# An arginine at the edge: designing a minibinder for a tetratricopeptide repeat protein

The feature that stands out on this target is an arginine in a loop, its positive charge offered to anything that docks nearby. The target is a tetratricopeptide repeat protein, and the binder is a 66-residue minibinder. No laboratory measurements lie behind this post: the structures and the binding outcomes are all computational predictions.

Target sequence: MDHFADRLRAAPQSRLQRGAATEALRLARELARQAQLLEDPSGEPREMPDAGMFAAADQITVAVHDLALVLTDEGQVDEAVQLVEEAQKRAGV

Starting binder sequence: NHRPPTAAEERAAVLLIKLQVGRAVKAGEFDRERFKQQVASIFLEGYGFSREVFERLYNKAVSLVL

Predicted structure:
Amino acid sequence: MDHFADRLRAAPQSRLQRGAATEALRLARELARQAQLLEDPSGEPREMPDAGMFAAADQITVAVHDLALVLTDEGQVDEAVQLVEEAQKRAGV
Amino acid sequence: NHRPPTAAEERAAVLLIKLQVGRAVKAGEFDRERFKQQVASIFLEGYGFSREVFERLYNKAVSLVL
């Protein structure tokens, strides 16, 4: 699941500015929300903030790490992998 | 906001800070107090942590790098 983050870290700034960072933040927020709700279903998780386009890869790394801690079902893992792959395609990296 | 962070929120914040501190250290640009000031708004305004919580998590993350 970390391949997307690695590609973002290697991406030129112009790719990040033209949409890749926006797609990355959207993905990181979705994965982090899923992880936090699985850990605390009654909660209202804080939204992961926009830490700037150069932090987007790190934010994905954090979200994937947290999700991996709580996923137990191969179907949930497959869905998460698909979300990451689709976001990577939209980001063009 | 006054809500204390959950353990998951603390874990996510510590890891994010650790990754960013590690990059700054590797680049030879890390100053403990200056970098704290540079990232503070993300955690105070973005995540809504109190300053006391942010400083505790920041110090923890820095100790993991250094």
């Amino acid at each position: 699941m970390d391949h997307f983050a690695d590609r973002l870290r290697a991406a030129p700034q112009s790719r990040l500015q033209r949409g890749a960072a926006t797609e990355a933040l959207r993905l990181a927020r979705e994965l982090a929300r899923q992880a936090q709700l699985l850990e605390d279903p009654s909660g209202e998780p804080r939204e992961m903030p926009d830490a700037g386009m150069f932090a987007a890869a790190d934010q994905i790394t954090v979200a994937v790490h947290d999700l991996a801690l709580v996923l137990t079902d191969e179907g949930q893992v497959d869905e998460a992998v698909q979300l990451v792959e689709e976001a990577q395609k939209r980001a063009g990296v | 906001n006054h809500r204390p962070p959950t353990a998951a929120e603390e874990r996510a914040a510590v890891l994010l800070i650790k990754l960013q501190v590690g990059r700054a250290v590797k680049a030879g640009e890390f100053d403990r107090e200056r970098f704290k000031q540079q990232v503070a708004s993300i955690f105070l305004e973005g995540y809504g942590f109190s300053r006391e919580v942010f400083e505790r998590l920041y110090n923890k993350a820095v100790s993991l790098v250094l």

The arginine is R46 of the target, followed in its loop by E47, M48 and P49. Nearby helices supply acids (E39, D58, D66) and a greasier patch around V62 and H65. The binder lays its first helix across those helices, while its N-terminal loop and the end of its second helix approach R46. Each variant below is compared with the incumbent, the best design so far.

## The first helix over V62 and D58

What does L15G/Y58F do to the predicted strength of the complex?

Prediction: nothing notable, so the incumbent stays. The binder's L15 packs on the target's V62 and H65, and G15 keeps only a faint touch on V62. Y58, on the third helix, has no steady contact before or after the change. A8 picks up some packing on Q36, which may offset part of the loss, though the contacts don't settle it.

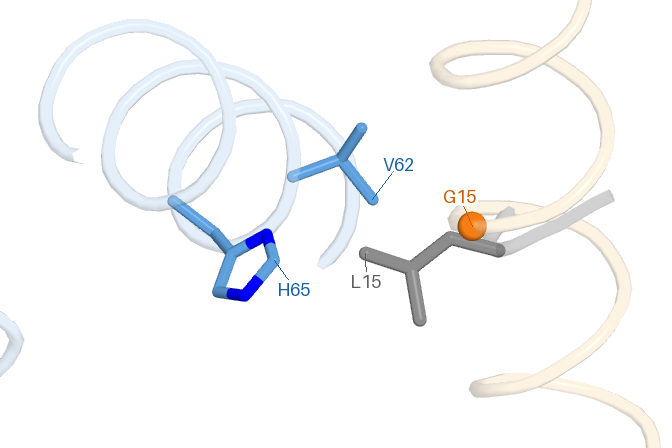
L15G in close-up, with the old side chain in gray, the new one in orange and target residues V62 and H65 in blue. Here and below, any dashes link polar atoms that lie close in one sampled model; the text goes by what most predictions agree on, which may be fewer bonds.

What would you expect R3Q/L19N to do to the strength of binding, if anything?

Prediction: probably weaken it, and by a lot. The incumbent stays. In the binder's loop, R3 lies against R46, an awkward pairing of like charges, though its backbone also hydrogen-bonds to R46. L19 packs on D58 and T61 from the first helix. With both changed, the model finds no reliable placement, so there are no new contacts to compare. A likely factor is the polar N19 replacing a greasy side chain, but the two changes came together.

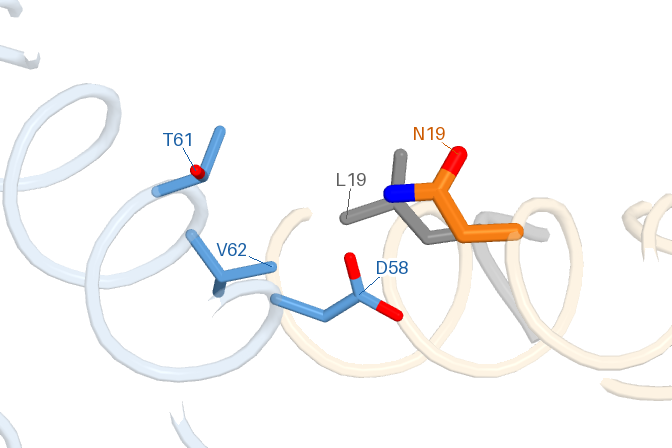
L19N in close-up, with target residues D58, T61 and V62.

## Around R46 and its acidic neighbours

Could you give a verdict on P5D/A8E: a help, a hindrance, or neither for binding the target?

Prediction: a hindrance, and a large one. The incumbent keeps P5 and A8. Both are light contacts: P5 brushes R46, and A8 brushes Q36 and E39. The variant has no trustworthy pose, so what D5 and E8 would touch is unknown. One plausible problem is E8, which brings a negative charge towards the target's own E39.

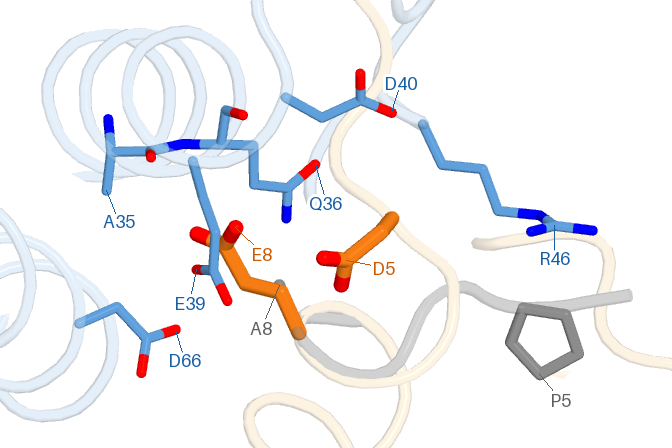
P5D and A8E, with the variant laid onto the earlier design's pose, near target residues A35, Q36, E39, D40, R46 and D66.

Rate E9F/Y47F: helps, hurts, or neutral?

Prediction: hurts. The incumbent is unchanged. E9 forms a salt bridge with R46, and its side chain also hydrogen-bonds to that residue's backbone. Y47, on the second helix, packs on R46, M48 and P49, and its backbone hydrogen-bonds to R46. The variant's interface is too uncertain to read. Phenylalanine at 9 cannot supply the negative charge that R46 was paired with, which probably matters, but this pair alone cannot divide the blame.

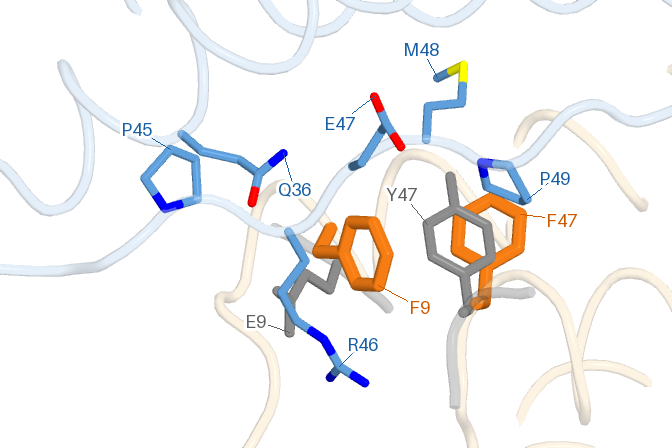
E9F and Y47F in close-up, with target residues Q36, P45, R46, E47, M48 and P49.

What does R3L/R11Y do to the predicted strength of the complex?

Prediction: weakens it greatly, and the incumbent holds. R11 sits on the first helix between two target acids, forming salt bridges with E39 and D66 and packing on L69. R3 is the loop arginine beside R46. Once more the model cannot place the variant with confidence. Y11 has no positive charge to offer the two acids, a probable cost, while L3 removes a like charge from R46. Their separate effects remain unknown.

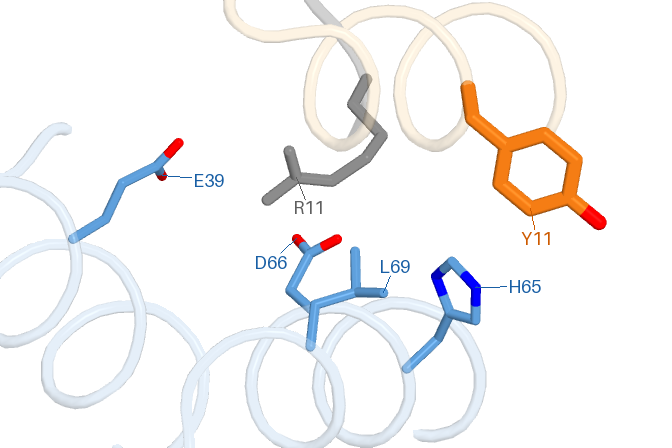
R11Y in close-up, with target residues E39, H65, D66 and L69.

## Small side chains on the first helix

What would you expect A8W/Q20W to do to the strength of binding, if anything?

Prediction: probably strengthen it. The variant becomes the incumbent, carrying W8 and W20 forward. A8 and Q20 made only glancing contacts. W8 packs on A32, Q36, R46 and M48 and hydrogen-bonds to D66, while W20 hydrogen-bonds to D58. Some contacts disappear, including R3's backbone hydrogen bond to R46 and R11's packing on L69. The likely gain is the large aromatic surface at 8, but the share due to each tryptophan is not known.

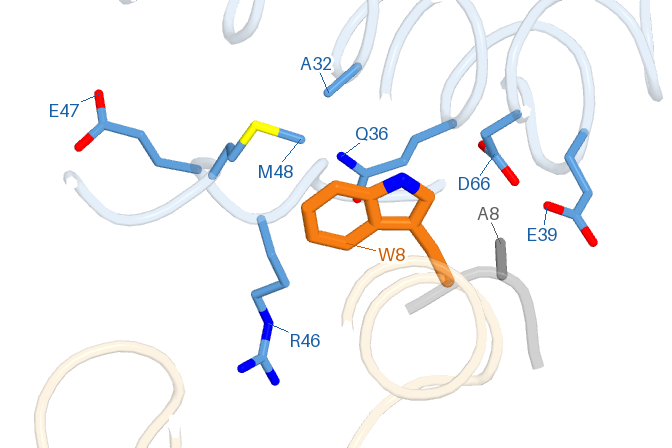
A8W in close-up, with target residues A32, Q36, E39, R46, E47, M48 and D66.

Could you give a verdict on L16Y/W20Y: a help, a hindrance, or neither for binding the target?

Prediction: a hindrance. The incumbent keeps L16 and W20. Y16 still packs on D58 and V62 and adds A55, so position 16 loses no listed contact. Y20, by contrast, has no steady contact where W20 hydrogen-bonds to D58. W8 also shifts, gaining D66 but losing its packing on R46. The lost hydrogen bond is a reasonable suspect, though the changes were made together.

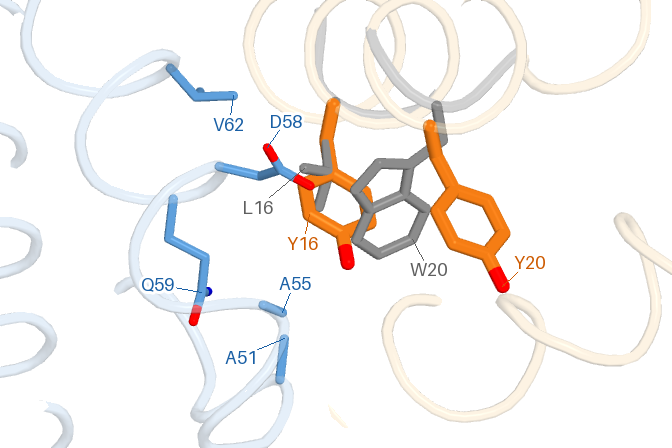
L16Y and W20Y in close-up, with target residues A51, A55, D58, Q59 and V62.

## The N-terminal loop and the start of the helix

Rate T6D/E9Q: helps, hurts, or neutral?

Prediction: hurts, leaving the incumbent as it was. The variant in effect moves a negative charge from position 9 to position 6. T6 packs on R46, and D6 gains a salt bridge with it. E9 gives up its own salt bridge, with Q9 keeping only a hydrogen bond and some packing. The result suggests that a charge at 6 does not fully replace one at 9, although the pair cannot prove it.

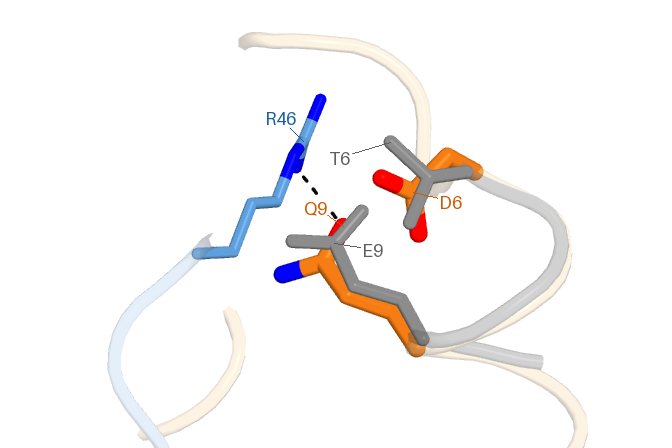
T6D and E9Q in close-up, with target residue R46.

What does H2P do to the predicted strength of the complex?

Prediction: strengthens it, so P2 joins the incumbent. This is a single change, so the credit is clear even if the cause is not. Neither H2 nor P2 has a steady contact with the target, and no other contact is reported to change. Proline is stiffer than histidine and might steady the loop, but the contacts do not explain the gain.

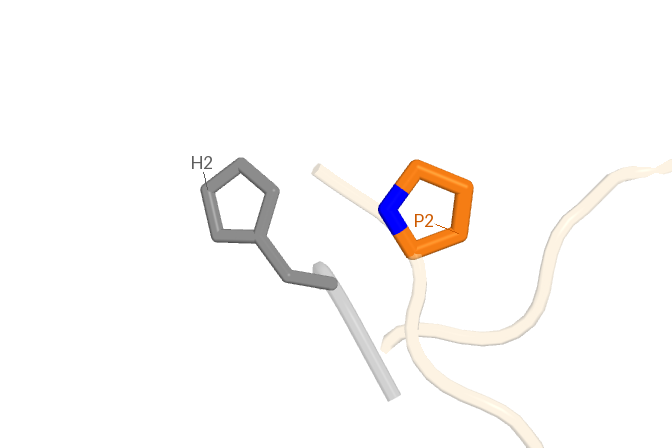
H2P in close-up, with no target residue close enough to be drawn.

## The aromatic ring at P49

What would you expect Y47F to do to the strength of binding, if anything?

Prediction: probably nothing, and the incumbent keeps Y47. In the current design, Y47 packs on P49 and no longer contacts R46. F47 packs on P49 just as before, while L16 gains packing on Q59. The two side chains differ only by a hydroxyl, so it is probably the ring that matters here.

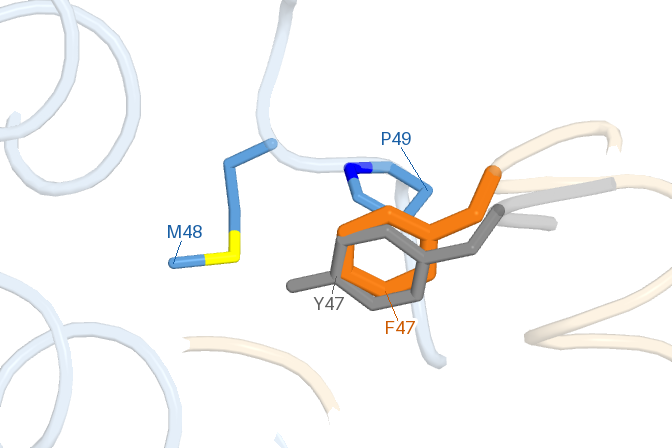
Y47F in close-up, with target residues M48 and P49.

Could you give a verdict on L16M/Y47F: a help, a hindrance, or neither for binding the target?

Prediction: neither, really. L16 and Y47 stay in the incumbent. M16 trades packing on D58 for packing on M48 and keeps V62, while F47 again holds P49. Methionine is also greasy and similar in size to leucine, which probably explains why the swap is tolerated.

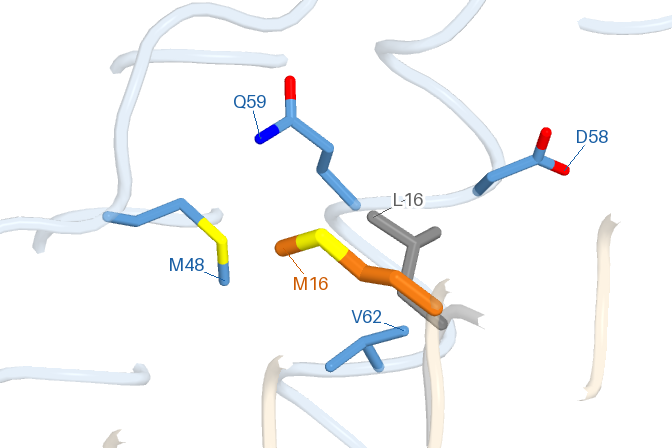
L16M in close-up, with target residues M48, D58, Q59 and V62.

Rate L16M/Y47G: helps, hurts, or neutral?

Prediction: hurts, badly. The incumbent does not change. M16 packs on D58, Q59 and V62, so position 16 looks well occupied. G47 is left with a faint touch on P49. Since M16 was tolerated alongside F47 in the same background, the damage points to glycine, which has no side chain to cover the proline.

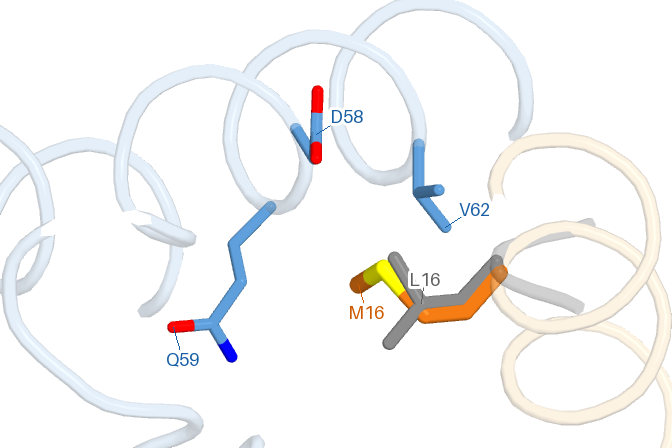
L16M in close-up, with target residues D58, Q59 and V62.

## Charge at the loop, and positions away from the target

What does R3D/S63K do to the predicted strength of the complex?

Prediction: strengthens it, and both D3 and K63 are carried forward. R3 was packed against R46 despite their like charges. D3 makes no steady contact in this model, but it does remove that clash of charge, a plausible source of the gain. S63 and K63, on the third helix, both lie clear of the target. With two changes at once, the credit remains shared.

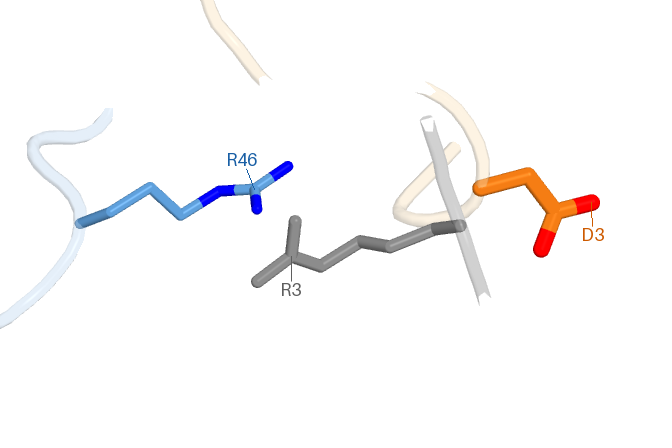
R3D in close-up, with target residue R46.

What would you expect F35H/R51P to do to the strength of binding, if anything?

Prediction: probably strengthen it. H35 and P51 enter the incumbent. Neither position, on the second and third helices respectively, has a steady contact before or after. What does change is D3, which now forms a salt bridge with R46. Opposite charges suit each other there, but the contacts do not show how such distant changes would bring it about.

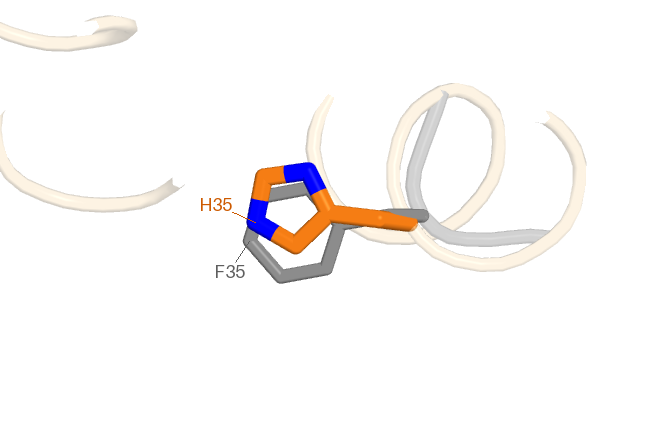
F35H in close-up, with no target residue close enough to be drawn.

## Returning to the helices

Could you give a verdict on A24K/Y47F: a help, a hindrance, or neither for binding the target?

Prediction: a hindrance, and a large one. A24 and Y47 stay. The whole binder shifts on the target, and F47 loses P49. Position 24 has no steady contact with either side chain. Because Y47F alone was neutral in an earlier incumbent, K24 is the likelier cause, but the background has changed since then and the contacts do not say how it would act.

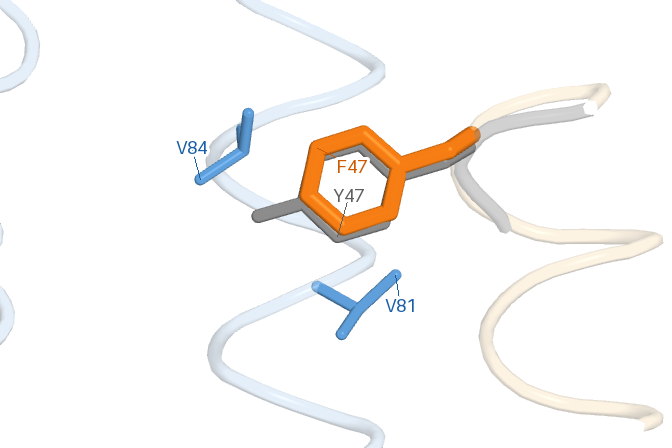
Y47F, with the old binder laid onto the new pose, near target residues V81 and V84.

Rate R11L/L16I: helps, hurts, or neutral?

Prediction: hurts, by a wide margin. The incumbent retains R11 and L16. R11 bridges E39 and D66, while L16 packs on D58 and V62. No dependable pose emerges for the variant. Leucine at 11 leaves two target acids without their positive partner, probably a serious loss, though I16 may contribute.

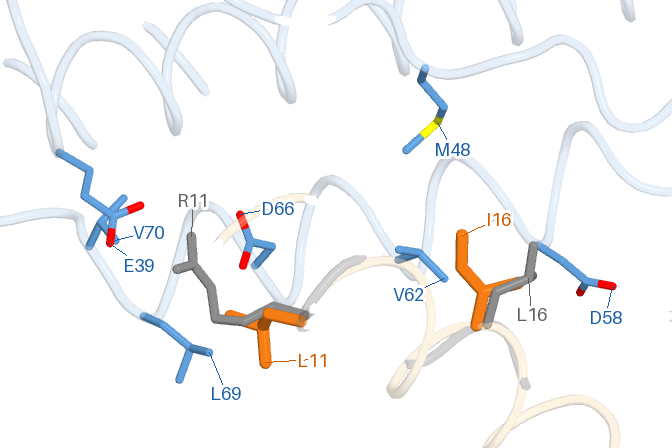
R11L and L16I, with the variant laid onto the earlier design's pose, near target residues E39, M48, D58, V62, D66, L69 and V70.

## Facing R46

What does T6N/E9N do to the predicted strength of the complex?

Prediction: weakens it severely, and the incumbent stands. N6 only grazes Q36 and R46, where T6 packed on R46. N9 still packs on R46 and hydrogen-bonds to it, but the salt bridge is gone. W8 loses its packing on R46 too. Losing the negative charge at 9 probably hurts, with an unknown share due to N6.

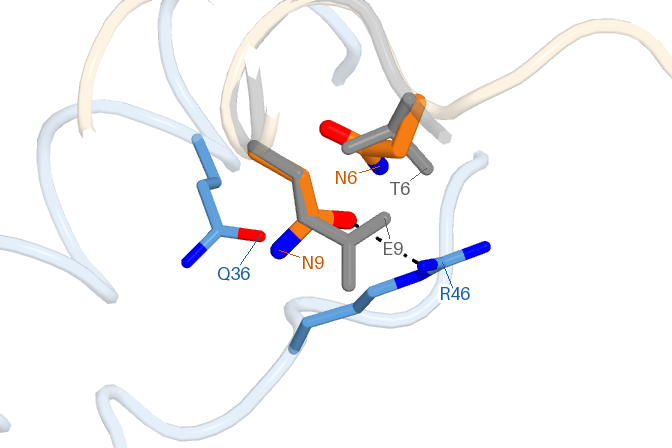
T6N and E9N in close-up, with target residues Q36 and R46.

The incumbent at this point is the overall best, predicted to bind far better than the starting design. It carries H2P, R3D, A8W, Q20W, F35H, R51P and S63K.

Final binder sequence: NPDPPTAWEERAAVLLIKLWVGRAVKAGEFDRERHKQQVASIFLEGYGFSPEVFERLYNKAVKLVL

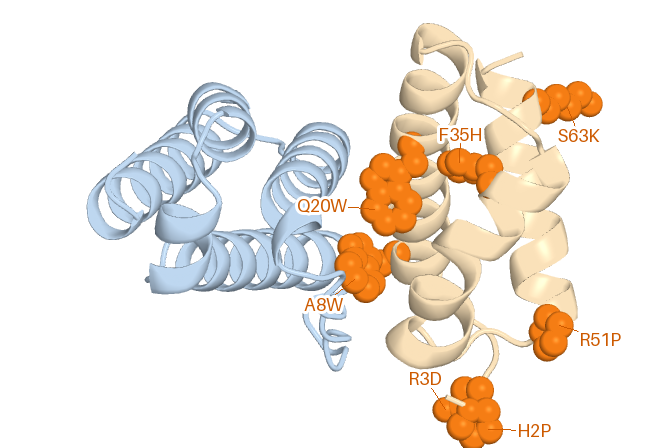
The whole final complex, with the target in pale blue, the binder in pale orange and the side chains that differ from the start as orange spheres.

## What this target wants from a binder

The predictions favor negative charge facing R46. E9 is the steadiest example: phenylalanine, glutamine and asparagine all lose there, though always alongside another change. Aspartate at 3 also suits R46, while T6 did better than aspartate or asparagine in the pairs tried.

Position 11 calls for the opposite charge. R11 answers E39 and D66, and both uncharged replacements came with large predicted losses, again in company.

Between these charges, the first helix needs bulk and grease. Tryptophan is favored at 8, and tryptophan at 20 appears to serve D58 better than tyrosine. Leucine or methionine works at 16, and leucine looks the safer choice than asparagine at 19. L15 seems more forgiving, since glycine there, paired with Y58F, cost nothing notable. At 47, an aromatic ring should cover P49, with or without the hydroxyl.

The predictions advise against glycine at 47, stripping the charge from 9 or 11, and, more tentatively, glutamate at 8 or lysine at 24. The gains involving positions 2, 35, 51 and 63 come without direct contacts to explain them, so they are better treated as features of this design than as general rules.